# Reshaping a minibinder against a YafO family toxin

An exposed tryptophan among charged residues poses a chemical problem: a binder has to cover a greasy ring while satisfying the polar groups around it. This site, on a type II toxin-antitoxin system YafO family toxin from Actinobacillus porcinus, offered such a mixture across its loops and helices.

Target sequence: MQLVSIKAPLAHFPGIDKIAVGIAIYQEFKLYPDFLGHAGAFERNKLATQSNLFKFHIALLEADFNAKSWKSNANQGDKRTSDNFVLYVQHYWHENFYQILDILTPEAHSRIDILLPQYIEQAEQFHSLRLMELQALTNFSVEHQLAKQLMLTK

Starting minibinder, 69 residues: MTFDEKFKIQKKKYAEMLKNFTAKEIKEAGTILFEEFKETGEFKSLEDIKLFHLVMRSVVEERRAEEEQ

A model of the two together, with the target as the first chain:
């Protein structure tokens, strides 16, 4: 079962629980909730690749959902693009554990390269957690009450 | 000793120690070793943990490449 935690400063971000459950749905079933778009890595950055950093494009505001890329690709989540990213990491040893590190908005594309060193450091902190510490985090999964709703609205 | 020098030394050590293991077996052994080293206090800093992760990832990736040939 895929487990997603949230880095502590983000706990107050509106809708962060929904985003965490959405990532768990994607990792479990490869299904895109309507607010998640193109899933990607940082292939041009060796250190980010080595740290198992990933991103999703995400729709956060009504304008994002109304954008042509989102509307035209309602059934093709991989093709939905935006200028907002969810930054997350997969644990190197316990590969069913993930953590959301940041919601980068607005202007994610122009800002990401300058911020990658900070995200890499945060990813390495997550990799330092042993299994008991990972299990002690607040983890979201497809068993969360929101998951049924998010899968039906896909 | 620099991080890069430590990397080369540790990589040579683990590549030789695990030379008869498949990439999958190395990943599994690395998970066990990671848990043991965390429990016993073998890692003295975040840098030690990062070194271990990068070394073992490199060994796994090279073994996967060999297995695909």
């Amino acid at each position: 079962m895929q487990l997603v935690s949230i880095k502590a400063p983000l706990a107050h971000f509106p809708g962060i629980d929904k985003i965490a459950v959405g990532i768990a749905i994607y990792q479990e079933f490869k299904l895109y909730p309507d607010f998640l778009g193109h899933a990607g890595a940082f292939e041009r950055n060796k250190l980010a690749t080595q740290s198992n950093l990933f991103k999703f494009h995400i729709a956060l505001l009504e304008a994002d959902f109304n954008a042509k890329s989102w509307k035209s690709n309602a059934n093709q989540g991989d093709k939905r693009t935006s200028d907002n990213f969810v930054l997350y990491v997969q644990h190197y040893w316990h590969e069913n554990f993930y953590q959301i590190l940041d919601i980068l908005t607005p202007e994610a594309h122009s800002r990401i390269d300058i911020l990658l060193p900070q995200y890499i450091e945060q990813a390495e902190q997550f990799h330092s957690l042993r299994l008991m510490e990972l299990q002690a985090l607040t983890n979201f999964s497809v068993e969360h009450q929101l998951a049924k709703q998010l899968m039906l609205t896909k | 000793m620099t991080f890069d020098e430590k990397f080369k030394i540790q990589k040579k050590k683990y590549a030789e120690m695990l030379k008869n293991f498949t990439a999958k077996e190395i990943k599994e052994a690395g998970t066990i070793l990671f848990e043991e080293f965390k429990e016993t206090g073998e890692f003295k800093s975040l840098e030690d943990i990062k070194l271990f992760h990068l070394v073992m990832r490199s060994v796994v990736e090279e073994r996967r490449a060999e297995e695909e040939q």

All structures and binding effects described here were computed rather than measured.

At the start, binder helices 2 and 3 surrounded target W93 with T31, F34, F52, H53 and M56. Helix 2 also reached target H94, E95 and R130, while helix 3 met target Q50 and E124. Each trial was compared with the working design, the best one found up to that point.

## Trial 1: R64K

With R64K, predicted binding to the target improved. Neither arginine nor lysine at this helix 3 position made a lasting target contact, so local chemistry did not explain the gain. Elsewhere, binder T31 gained a hydrogen bond to the backbone of target W93, and binder L46 settled against target E124, while binder K27 lost its hold on target Y92 and W93. The change entered the working design.

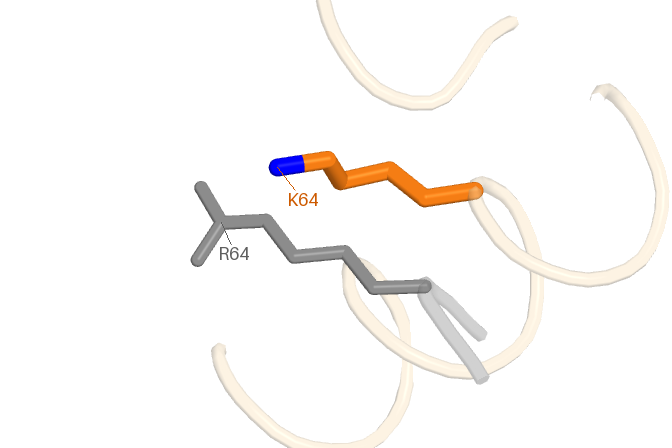
R64K, with the old side chain gray and the new one orange; target residues, blue in close-ups, were too distant to draw. The close-ups each come from a single predicted structure, whose polar contacts are dashed; only those that persist from model to model count as bonds in the text.

## Trial 2: G30V and K38E

Under G30V and K38E, the modelled interface became far weaker, and no reliable pose emerged. On helix 2, G30 had grazed target W93, and K38 had hydrogen-bonded to the backbone of target S128. Valine may have crowded the ring, and glutamate could not donate that bond, but the two effects were not separated. Both changes were dropped.

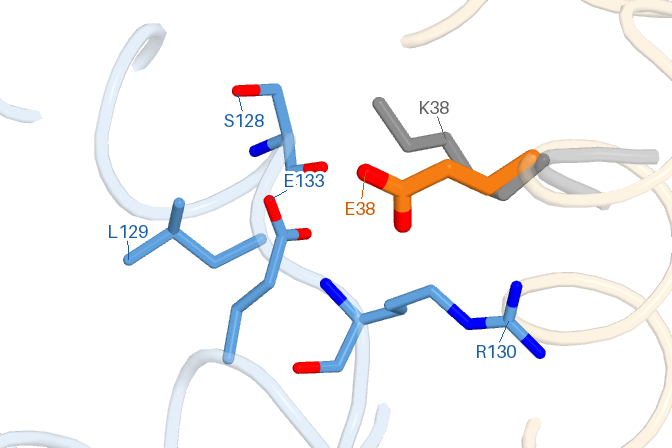
K38E, overlaid on the earlier pose, with target S128, L129, R130 and E133.

## Trial 3: E61M

When E61M was introduced, the predicted complex was weaker. This helix 3 position had no persistent target contact before or after. Binder L46 slipped off target E124, but the contacts gave no clear cause. E61 stayed.

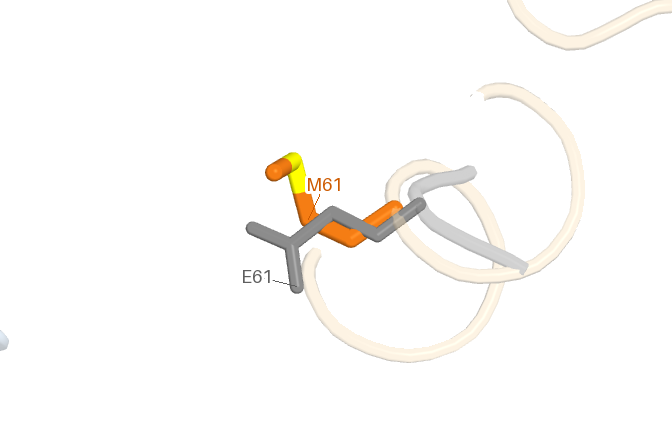
E61M, with no target residue near enough to draw.

## Trial 4: T31M

T31M was predicted to compromise binding. On helix 2, threonine had rested against target W93 and hydrogen-bonded to its backbone. Methionine touched target W93 and H94 but lacked that bond, and other contacts shifted in both directions. A small polar side chain seemed to suit this loop better, and T31 was retained.

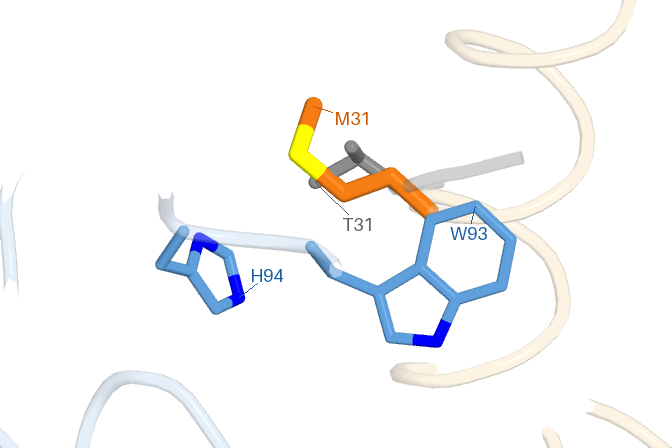
T31M beside target W93 and H94.

## Trial 5: E35K

Under E35K, the computed interface became far weaker. From helix 2, glutamate had formed a salt bridge with target R130 and hydrogen bonds to target H94 and the backbone of target L131. Lysine held no stable contact, and the binder adopted a different pose, plausibly because a positive charge could not replace the acid beside an arginine. The change was discarded.

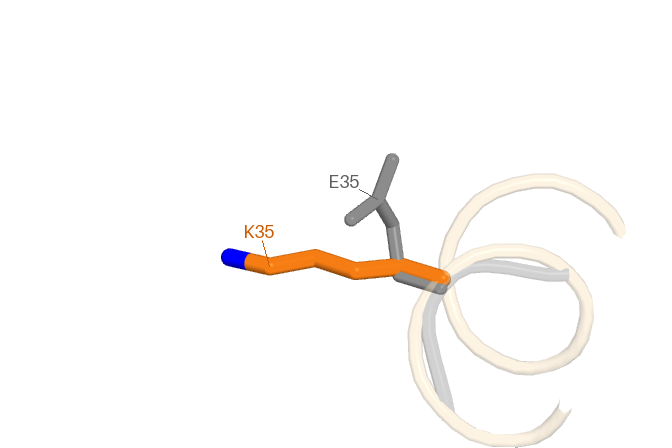
E35K, with the two binders overlaid and no target residue near enough to draw.

## Trial 6: G30W

When G30W was introduced, the predicted complex was far weaker, and the binder could not be placed with confidence. Glycine had lain at the edge of target W93. Together with the earlier valine variant, this suggested that helix 2 had little room for a side chain there. G30 stayed.

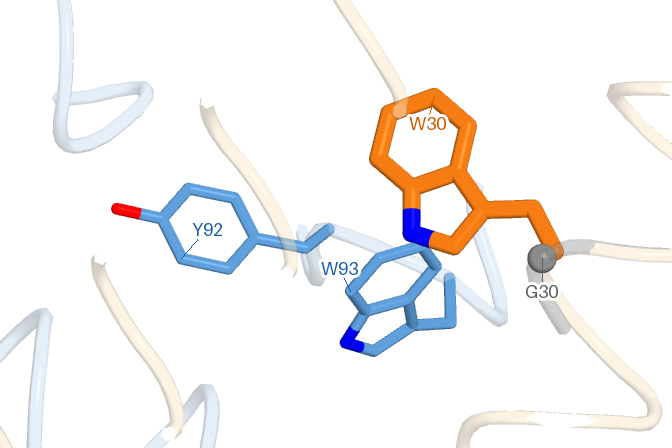
G30W, overlaid on the earlier pose, with target Y92 and W93.

## Trial 7: K27L

K27L was expected to compromise binding severely. The helix 2 lysine had formed a salt bridge with target E95, whereas leucine only brushed target Y92 and W93. New contacts from binder R57 to target N52 and Y92 apparently could not repay the lost charge pair. K27 was retained.

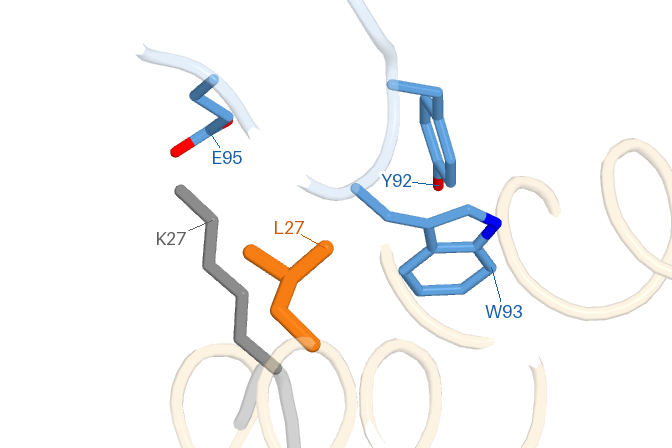
K27L with target Y92, W93 and E95.

## Trial 8: E35P

Under E35P, the modelled interface became much weaker, with no dependable pose. Proline removed the carboxylate that had engaged target H94, R130 and L131. Lacking a backbone amide hydrogen, it may also have distorted helix 2. The change was dropped.

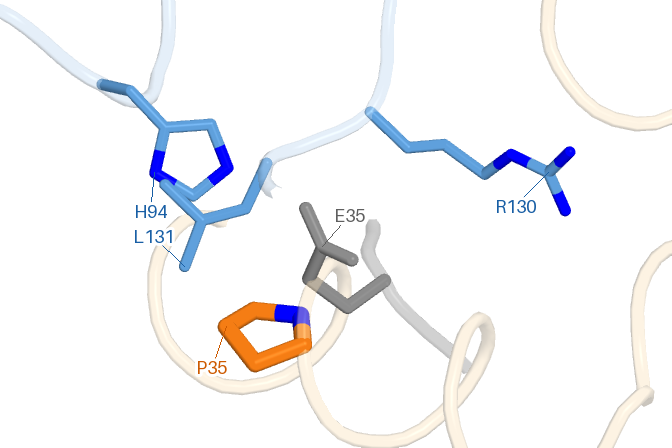
E35P with target H94, R130 and L131.

## Trial 9: I49K

When I49K was introduced, the computed complex was far weaker and its arrangement uncertain. On helix 3, isoleucine had nestled against target S128. Lysine probably put a charge where it would have to shed water without finding a partner. I49 stayed.

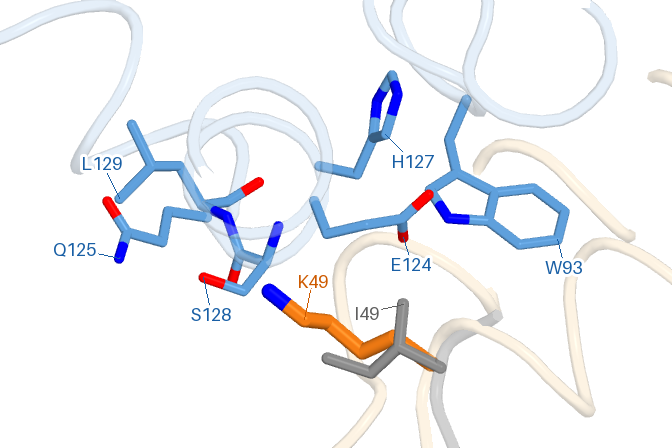
I49K, overlaid on the earlier pose, with target W93, E124, S128 and their neighbours.

## Trial 10: T31Y

With T31Y, predicted binding suffered greatly. Like methionine, tyrosine lay against target W93 and H94 without threonine's hydrogen bond to the backbone. Extra bulk beside this loop again appeared to be a poor trade, and the change was rejected.

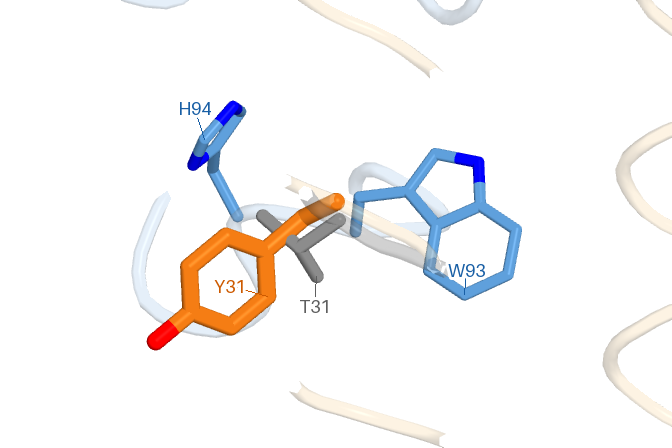
T31Y beside target W93 and H94.

## Trial 11: R57Y

Under R57Y, the modelled interface became stronger. In the working design, this helix 3 arginine had only skimmed target T49, Q50 and N52. Tyrosine packed against target Q50 and Y92, perhaps because a rigid ring fitted that surface better than a flexible, charged chain.

Binder K27 also regained its contacts with target Y92, and binder E35 drew against target L131, although binder F34, L46 and H53 each lost some packing. R57Y joined R64K in the working design.

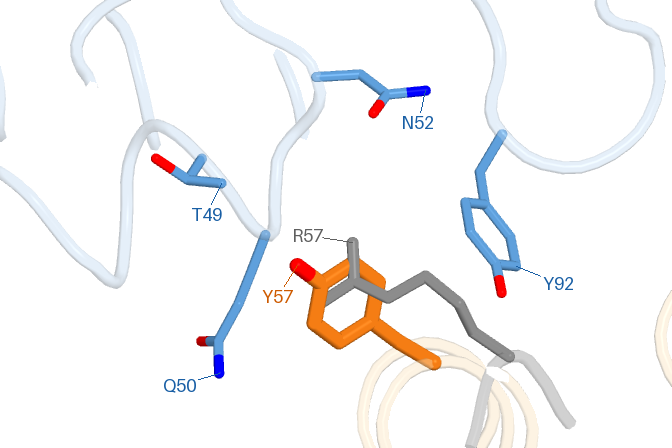
R57Y with target T49, Q50, N52 and Y92.

## Trial 12: E35S

When E35S was introduced, the predicted complex was far weaker. Serine scarcely reached target H94 and lost the links to target R130 and L131. Polarity alone seemed insufficient without glutamate's length and charge. E35 stayed.

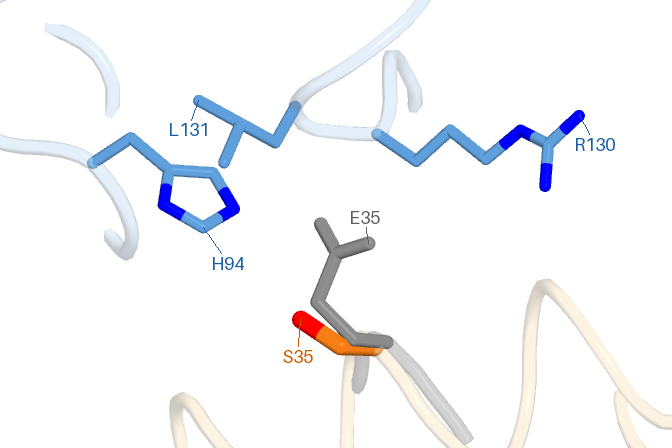
E35S with target H94, R130 and L131.

## Trial 13: T31I and M56F

Together, T31I and M56F were predicted to impair binding badly. T31 on helix 2 and M56 on helix 3 had both leaned on target W93. In the variant's altered pose, I31 met target R111 and F56 found no steady partner. Reshaping the enclosure around the tryptophan may have dislodged the binder, though neither change could be blamed alone. Both were discarded.

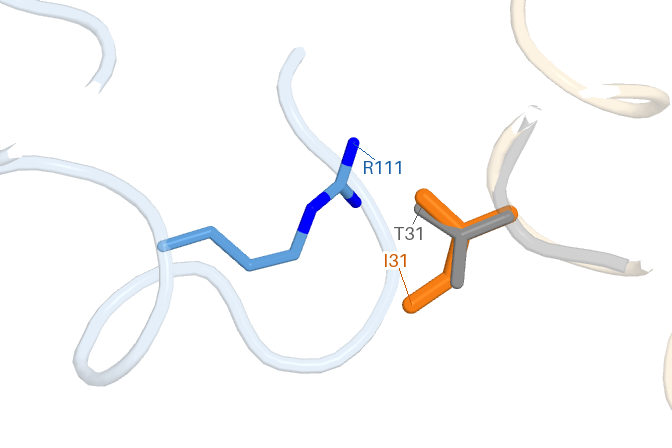
T31I, with the two binders overlaid, beside target R111.

## Trial 14: L46F and H53R

Under L46F and H53R, both on helix 3, the computed interface became stronger. Phenylalanine lay against target E124, Q125 and S128, which leucine had hardly reached. Arginine preserved histidine's hydrogen bond to the backbone of target Q50 and its packing with target Y92 and H127. It also touched target W93 and replaced a hydrogen bond to target E124 with a salt bridge.

Fuller packing, charge pairing or both could have accounted for the gain. Binder T31 lost its hydrogen bond to target W93, suggesting that threonine's small size mattered beyond that bond. Both changes entered the working design.

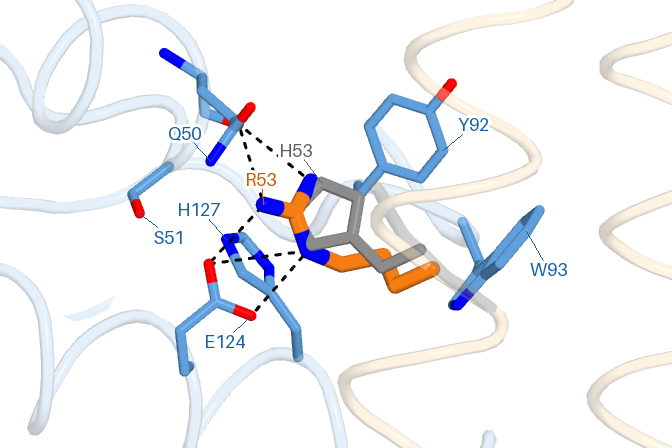
H53R with target Q50, S51, Y92, W93, E124 and H127.

## Trial 15: L54K

When L54K was introduced, the predicted complex was about as tight as before. Both side chains rested on target Q50 from helix 3, and binder R53 gained packing there too. Lysine's hydrocarbon stem probably stood in for leucine. With no clear benefit from the change, L54 stayed.

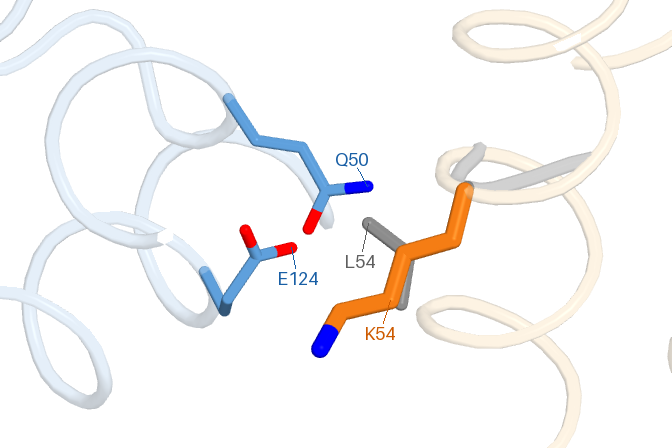
L54K with target Q50 and E124.

## Trial 16: E35R

E35R was expected to compromise binding severely, and it yielded no trustworthy pose. Glutamate had linked target H94, R130 and L131. Arginine had ample length but the opposite charge, supporting the inference that this position needed an acid. The change was dropped.

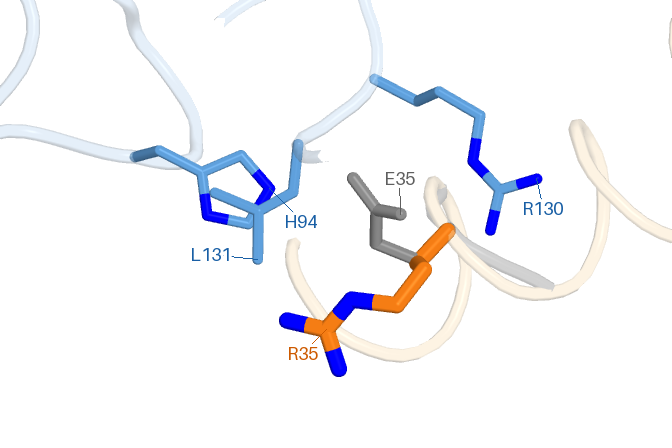
E35R, overlaid on the earlier pose, with target H94, R130 and L131.

## The final design

The best design carried L46F, H53R, R57Y and R64K. It was predicted to bind far better than the starting design, and its interface was modelled with confidence.

Final sequence: MTFDEKFKIQKKKYAEMLKNFTAKEIKEAGTILFEEFKETGEFKSFEDIKLFRLVMYSVVEERKAEEEQ

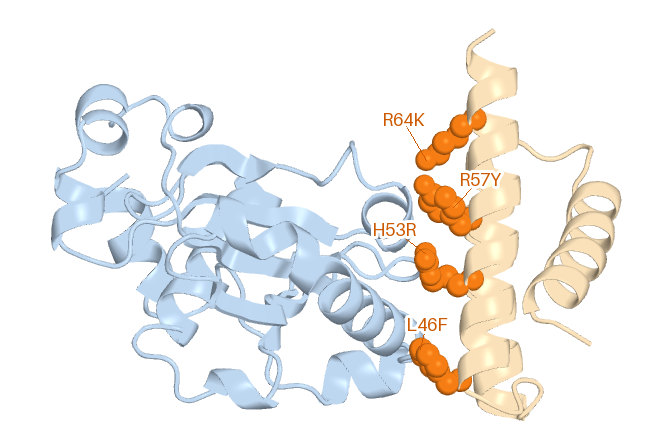
The final complex, with the target pale blue, the binder pale orange, and the side chains changed from the start as orange spheres.

## What this target wants from a binder

On helix 2, the predictions favored matched charges. Binder E35 engaged target H94, R130 and L131, and every replacement tried fared far worse. Binder K27 paired with target E95, while binder K38 and E39 formed salt bridges with target E133 and R130, respectively.

Around target W93, the favored arrangement combined small binder residues, G30 and T31, with hydrophobic F34, F52 and M56, although those three were never tested individually. On helix 3, the predictions favored an aromatic Y57 against target Q50 and Y92, a nonpolar I49 against target S128, and aromatic F46 together with cationic R53 near target E124. Binder position 54 tolerated leucine or lysine, and K64 helped for reasons the contacts did not reveal.

The predictions argued against adding bulk at binder positions 30 and 31, placing a positive charge at 49, or giving up the lysine at 27 or the glutamate at 35.